Engineer: The target is a VapC family toxin from an Arthrobacter type II toxin-antitoxin system: MIYVDTSALAKIIVPERESEQLRRFFGTTENDRLATSHLTVVELHRTALRHPQVALTQTIASVLSHLNTTAMTQEIVNRAAALKPAALRALDAIHVATALEIRADLLVTYDRRMVEACQANNLEVVSPGAS

The starting antibody Fv is: VH: EVQLQQSGPELVQPGASVKISCKTSGYNLTFVIMHWVKQSHGKSLEWIGGIFPVLGITSYKQSFKDKATLTVDKSSSTAYMELNSLTSEDSAVYYCATDLTLYWGQGTLVTVSA VL: DILLTQSPAILSVSPGERVSFSCRASQSISDYLHWFQQRINGSPRLLIEYASESVSGIPSRFSGSGSGTDFTLTINSVESEDIADYYCQQNYEKPFTFGSGTKLEIK

Predicted structure:
Amino acid sequence: MIYVDTSALAKIIVPERESEQLRRFFGTTENDRLATSHLTVVELHRTALRHPQVALTQTIASVLSHLNTTAMTQEIVNRAAALKPAALRALDAIHVATALEIRADLLVTYDRRMVEACQANNLEVVSPGAS
Amino acid sequence: EVQLQQSGPELVQPGASVKISCKTSGYNLTFVIMHWVKQSHGKSLEWIGGIFPVLGITSYKQSFKDKATLTVDKSSSTAYMELNSLTSEDSAVYYCATDLTLYWGQGTLVTVSA
Amino acid sequence: DILLTQSPAILSVSPGERVSFSCRASQSISDYLHWFQQRINGSPRLLIEYASESVSGIPSRFSGSGSGTDFTLTINSVESEDIADYYCQQNYEKPFTFGSGTKLEIK
């Protein structure tokens, strides 16, 4: 399983320089191996509310329909609450806890703080195309 | 190993249609852009358009908008391009390419006979 | 549409020589310029992406430079296997466009 956070899915929706390398990475991965959190659904749609493009909302729904979306179970909430380091933001903790609970082999992100959180919790992390 | 295998050469009459296939192996088309490129004899490469299945977006160069139709069958990992109302000016080699850069098909020769 | 002008149309060099290929864009495309090789009867092959970034599996004798409107592909020391057509391509804005190509010949 490969866990994909909000920052990575945003690059599929709004193309940036790294988006080509990210698409190449996904090209070598089956859809049933891709997972994210119900938190990601919230984060993407909250971002869309701050932007006046209706097509962006439909685009988000289409992208999310091709991944496994993991519910925030009590186990994930409890794990997120206990994750180190103590400075880890609550939303980042939920992403990492979700990835650990589904036994993800890898987390894909473009958020520096998420990279650090994964390293602190022995979760392999990549940012395709980032320097 | 990623491979893009295109359908074989086509010899067709003016006014006919042709549908070229591009079957991928080792590559998932859902989150990638598949592009199609025309190369007329002795000439440069010309972008026809691209399809991005996850977003449901298809883009065409204006000159191909009424000529080409791009589709993807995700279950078979196969991209298609249909060319309609063929003329001698459509005689060319046609390529599929992922994200217009890394992986290219072998090309499909289309010949429109007089 | 963004026009890419490649010059010259033909380069004729001896093995071991350094060669440079020119590509000029009709407007700024930042570094969204990519270089391809096409051998006779072959498909295009990516050599350099984003003006100067190396591609895995491509010999180190190939390098790229430039940004904005003027771009250069360089082969440090030409080998006989480098006989091909070379194209630049932009993906800065649609429609994506290719240059007319430069043919490399070995004397």

Where do they meet?

Analyst: Mainly on target helices carrying Ile12, Glu20 to Thr28, and Thr59 to His66, plus loop residue Arg17. H: and L: mark the binder's heavy and light chains, target residues have no prefix, and each chain is numbered sequentially. All structures and effects on binding are computed, not measured.

Engineer: Would H:Ile33Gln with H:Val54Ser be expected to raise or lower binding?

Analyst: Lower it sharply. H:Ile33 originally rests against Arg23, and H:Val54 against Val63 and His66. The mutant cannot be placed reliably. Both positions turn polar, possibly sacrificing nonpolar packing, but their effects are inseparable.

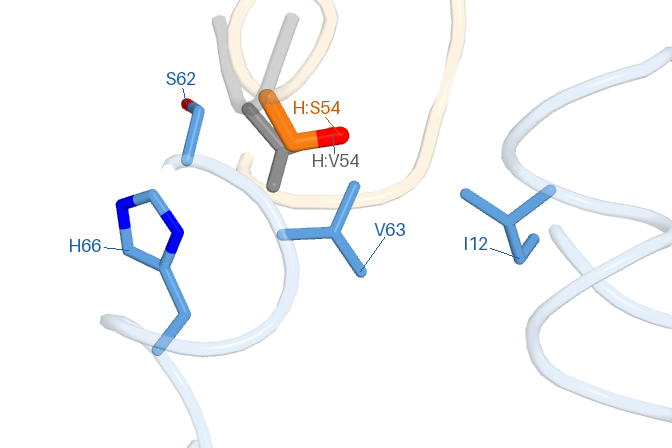
H:Val54Ser near Ser62, Val63 and His66, with the old side chain gray, the new orange and target residues blue. Each close-up shows one of several predicted models, with close polar atoms joined by dashes; some don't hold up in repeat predictions, and the text doesn't count them.

Engineer: How does H:Thr30Ile with H:Pro53Thr alter the interaction?

Analyst: It is predicted to be greatly diminished. H:Thr30 starts with a hydrogen bond to Asn31, while H:Pro53 has no stable contact. Proline may shape its loop, but without a trustworthy mutant structure that is speculation.

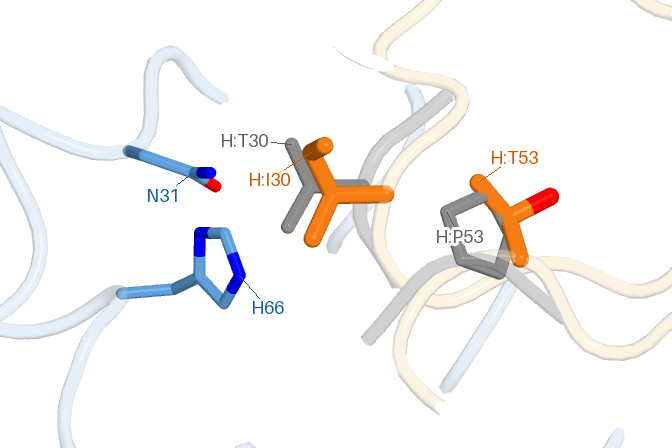
H:Thr30Ile and H:Pro53Thr with Asn31 and His66.

Engineer: Does H:Thr30Ile with H:Thr101Ser bind more tightly?

Analyst: Yes, in the prediction, making this the incumbent, the best design so far. H:Ile30 gives up the Asn31 hydrogen bond but still touches Asn31 and His66. H:Ser101 only grazes Glu20 and Arg24, where threonine bonded to Arg24, and H:Leu55 gains Ile13. Added nonpolar packing may help, though neither mutation is isolated.

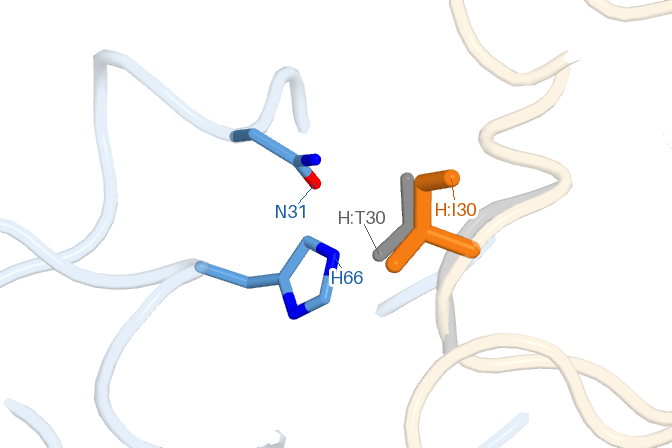
H:Thr30Ile beside Asn31 and His66.

Engineer: Does H:Tyr27Trp leave the incumbent's binding unchanged?

Analyst: No, predicted binding falls steeply. Either ring lies against Gly27 and Thr28, but packing is lost between H:Ile30 and Asn31, and between H:Asp99 and Arg23. The bulkier ring may displace its neighbours.

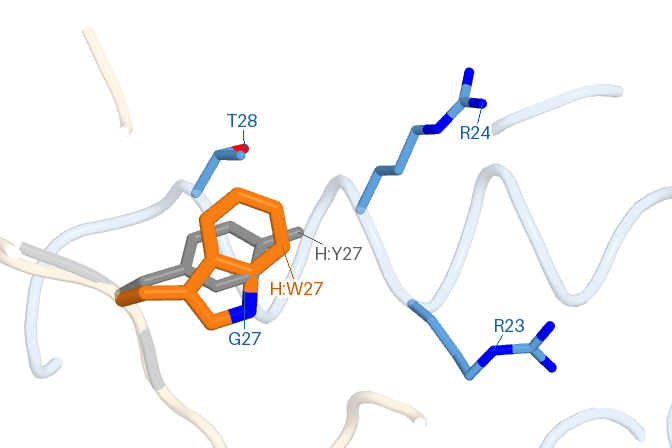
H:Tyr27Trp beside Gly27 and Thr28.

Engineer: Is binding preserved, improved or reduced following L:Asn91His?

Analyst: Improved, as modelled, and the mutation is kept. In the incumbent, asparagine only brushes Glu20, and histidine finds no consistent partner at this step, so contacts leave the gain unexplained.

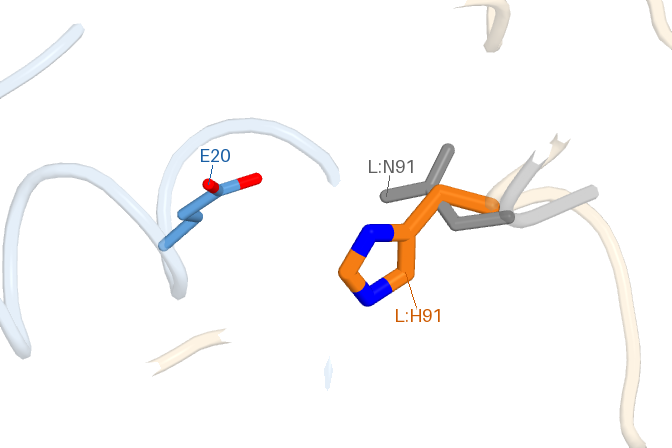
L:Asn91His with Glu20.

Engineer: Verdict on H:Val32Asn?

Analyst: Detrimental, by prediction. Asparagine keeps valine's contact with Arg23 and adds a hydrogen bond to its backbone, but H:Asp99 stops packing against that arginine. The bond may not repay the cost of stripping water from an amide.

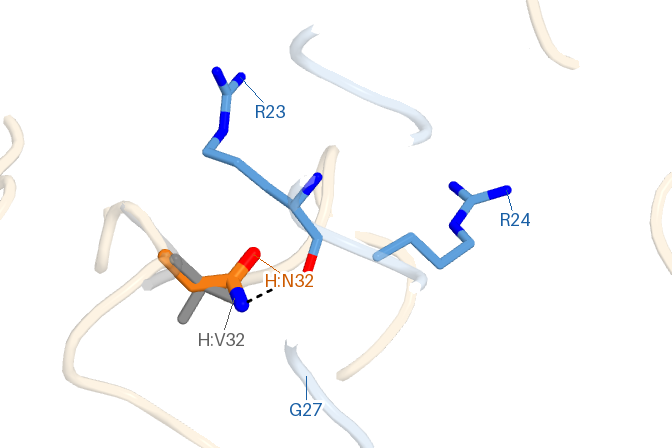
H:Val32Asn near Arg23, Arg24 and Gly27.

Engineer: Would pairing H:Val32Asn with H:Phe52Leu raise or lower binding?

Analyst: A large drop is expected. Asparagine again bonds to the Arg23 backbone. H:Phe52 lies against Ile12 and Arg23, whereas leucine hardly reaches Arg23. The pair fares worse than H:Val32Asn alone, suggesting that the ring fills space leucine cannot.

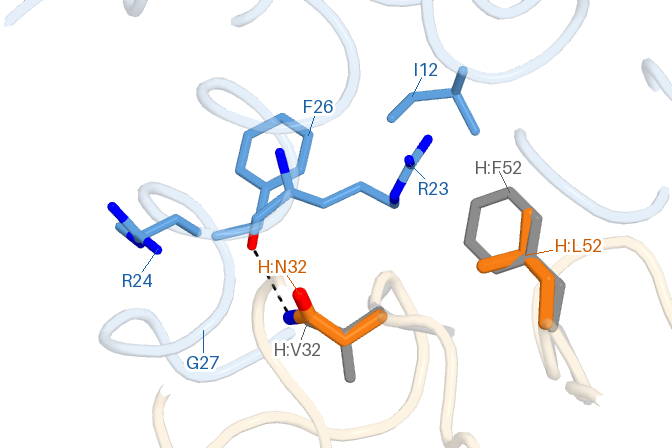
H:Val32Asn and H:Phe52Leu with Ile12 and Arg23.

Engineer: What does H:Val32Asn with H:Leu100Gly do to the interaction?

Analyst: It weakens greatly in the model. Asparagine behaves as before. H:Leu100 has no lasting contact, while glycine's backbone bonds to Glu20. However, H:Asp99 approaches that like-charged residue, and H:Ser101 loses the hydrogen bonds it makes to Glu20 and Arg24 in the incumbent. Glycine may let the loop rearrange unfavorably.

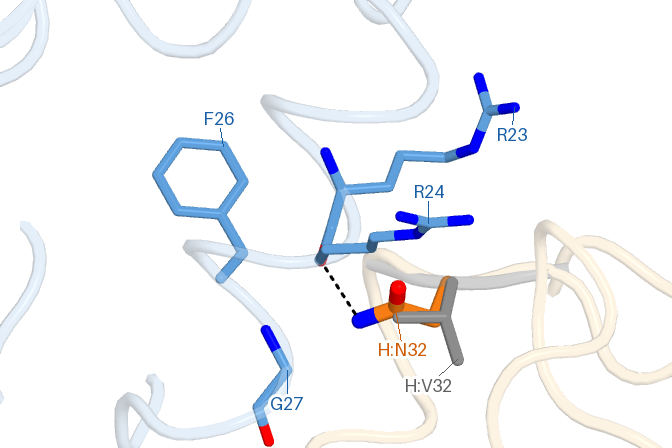
H:Val32Asn near Arg23, Arg24 and Phe26.

Engineer: Does H:Val32Thr with H:Leu55Pro bind more tightly than the incumbent?

Analyst: No, computed binding is weaker. Threonine still meets Arg23. Proline keeps leucine's Thr59 contact but loses Ile13, and the neighbouring H:Val54 backbone loses its bond to Ser62. Either added polarity or a constrained backbone could be responsible.

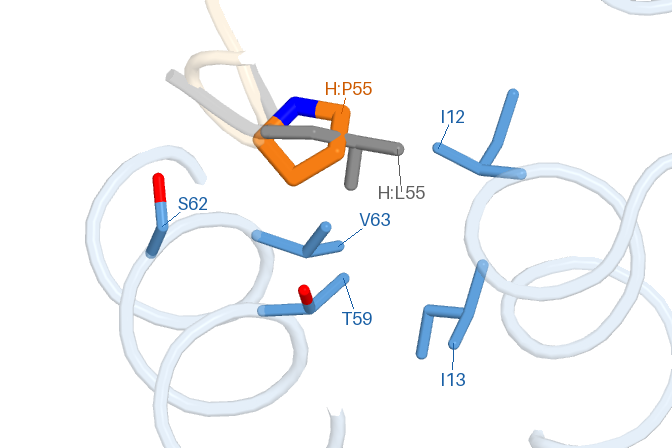
H:Leu55Pro near Ile13, Thr59 and Ser62.

Engineer: Is binding unchanged by H:Asp99Gly?

Analyst: No, it is predicted to go down. Aspartate sits against Glu20 and Arg23 and forms a salt bridge with the latter. Glycine offers only a backbone hydrogen bond to Arg24, and packing elsewhere against Ile12, Ile13 and His66 thins. The charge pair probably helps position the heavy chain.

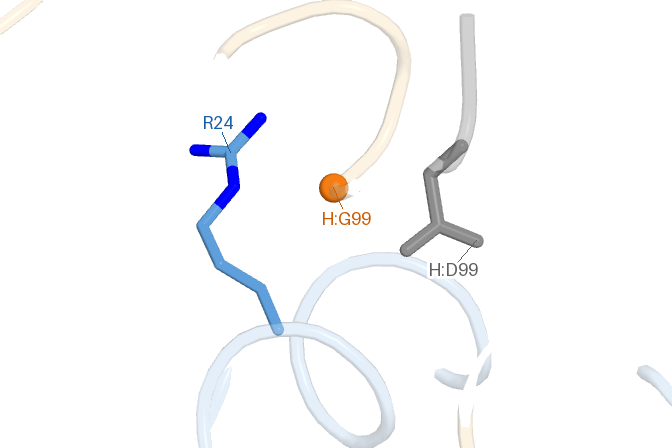
H:Asp99Gly with Arg24, the old binder overlaid on the new pose.

Engineer: Does H:Phe31Ile with H:Gly56Leu preserve, improve or reduce binding?

Analyst: The prediction is a severe reduction. In the incumbent, H:Phe31 nestles among Phe26, Leu34, His66 and Leu67, while H:Gly56 skims Ser62. No dependable mutant structure emerges. An underfilled hydrophobic patch and crowding near Ser62 are both plausible.

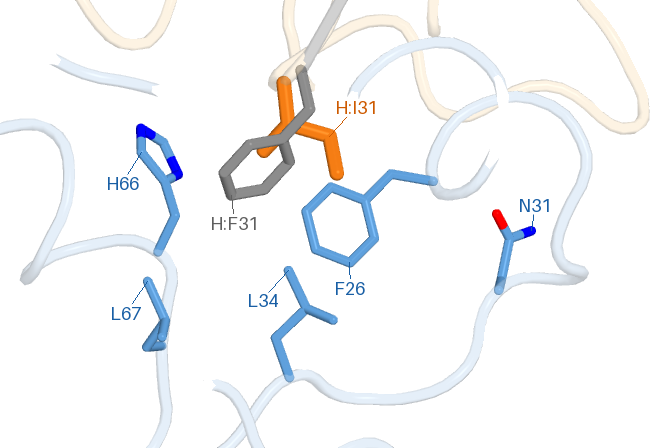
H:Phe31Ile among Phe26, Leu34, His66 and Leu67.

Engineer: Verdict on H:Leu55Ser with L:Glu93Gln?

Analyst: Computed to be about neutral, so the incumbent stays. Leucine touches Ile13 and Thr59, while serine scarcely reaches Thr59. Neither L:Glu93 nor its replacement steadily engages the target. New packing, including H:Phe31 against Val63, may offset the losses.

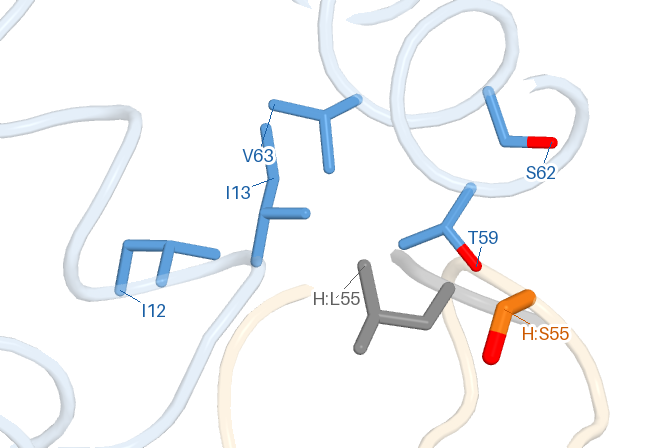
H:Leu55Ser near Ile13 and Thr59.

Engineer: Would H:Leu55Ser alone be expected to raise or lower binding?

Analyst: Neither appreciably, so it is not adopted at this step. Serine retains Thr59 but loses Ile13. H:Phe31 again reaches Val63, and H:Val54 trades its Ser62 hydrogen bond for packing. Leucine's bulk seems dispensable.

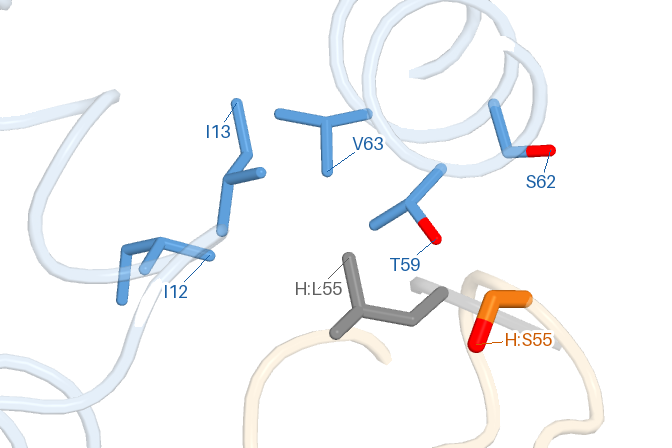
H:Leu55Ser near Thr59, Ser62 and Val63.

Engineer: How does H:Tyr27Asn alter the interaction?

Analyst: It is diminished in the model. Tyrosine's packing against Gly27 and Thr28 gives way to glancing contacts, and H:Asn28 loses its hydrogen bonds to the Gly27 and Thr29 backbones. Given the tryptophan result, tyrosine seems the size that seats this loop.

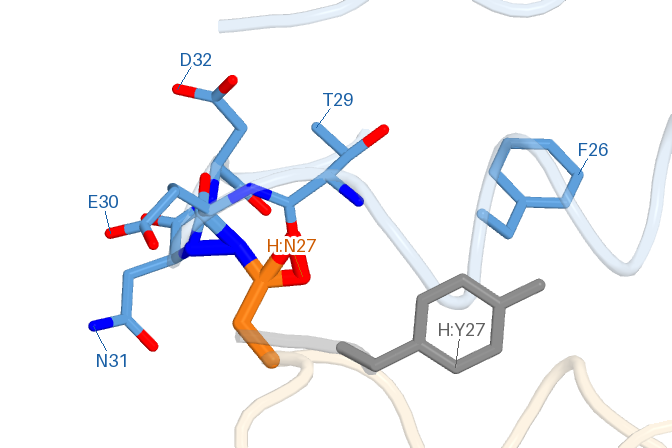
H:Tyr27Asn near Phe26, Thr29 and Asn31, the old binder overlaid on the new pose.

Engineer: Does H:Leu55Ser with L:Asp31Glu bind more tightly?

Analyst: Yes, predicted binding is tighter, and both are kept. Serine again holds Thr59 without Ile13. L:Asp31 forms a salt bridge with Arg17, yet glutamate has no regular partner. H:Phe31 gains Ile12 and Val63, and H:Phe52 exchanges Arg23 for Pro15. Since H:Leu55Ser alone is neutral, L:Asp31Glu appears to make the difference in this pairing, perhaps by letting the binder settle differently.

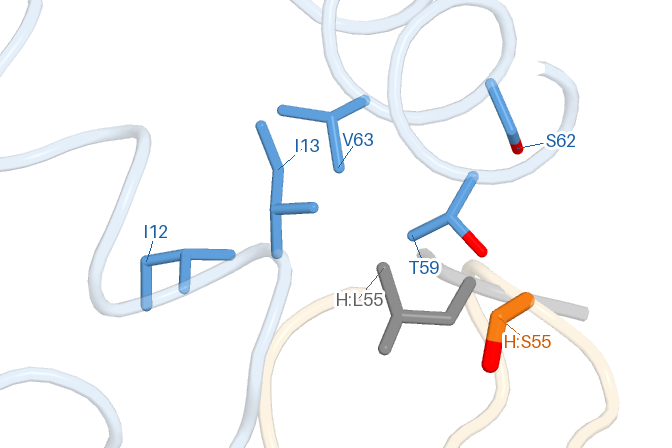
H:Leu55Ser near Ile12, Ile13 and Thr59.

Engineer: Which design is best overall?

Analyst: The one carrying H:Thr30Ile, H:Leu55Ser, H:Thr101Ser, L:Asp31Glu and L:Asn91His. It is predicted to bind far better than the start, with a confidently modelled interface.

Its sequence is: VH: EVQLQQSGPELVQPGASVKISCKTSGYNLIFVIMHWVKQSHGKSLEWIGGIFPVSGITSYKQSFKDKATLTVDKSSSTAYMELNSLTSEDSAVYYCATDLSLYWGQGTLVTVSA VL: DILLTQSPAILSVSPGERVSFSCRASQSISEYLHWFQQRINGSPRLLIEYASESVSGIPSRFSGSGSGTDFTLTINSVESEDIADYYCQQHYEKPFTFGSGTKLEIK

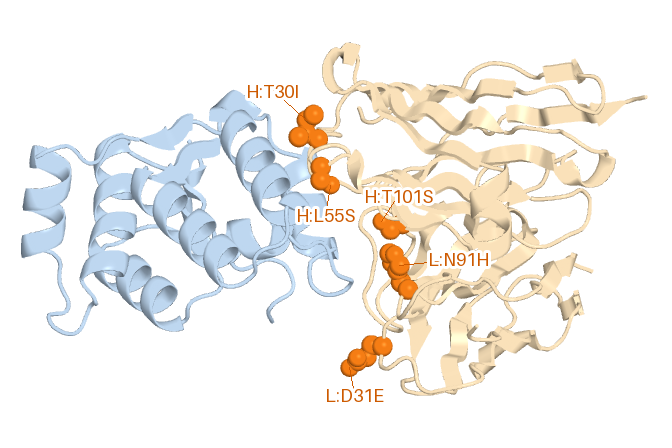
The final complex, with the target pale blue, the binder pale orange and changed side chains as orange spheres.

Engineer: What does this target want from a binder?

Analyst: The predictions favor nonpolar packing beside matched charges. Aromatic H:Phe31 covers Ile12, Phe26, Leu34, Val63 and His66, supported by H:Ile30, H:Phe52 and H:Val54, although evidence for these comes from paired mutations. H:Tyr27 lies over Gly27 and Thr28, with H:Asn28 bonding to the target backbone.

Arg23 favors acidic H:Asp99 alongside nonpolar H:Val32 and H:Ile33. Arg24 takes a salt bridge from L:Glu49 and a hydrogen bond from H:Ser101, while Glu20 bonds to L:Tyr50 and L:His91 in the final design. Small H:Ser55 suffices, and L:Glu31 is favored with it despite the lost salt bridge.

The predictions discourage tryptophan or asparagine in place of H:Tyr27, asparagine for H:Val32, leucine for H:Phe52, and glycine for H:Asp99 or H:Leu100. They also caution against valuing a new hydrogen bond above the surrounding fit.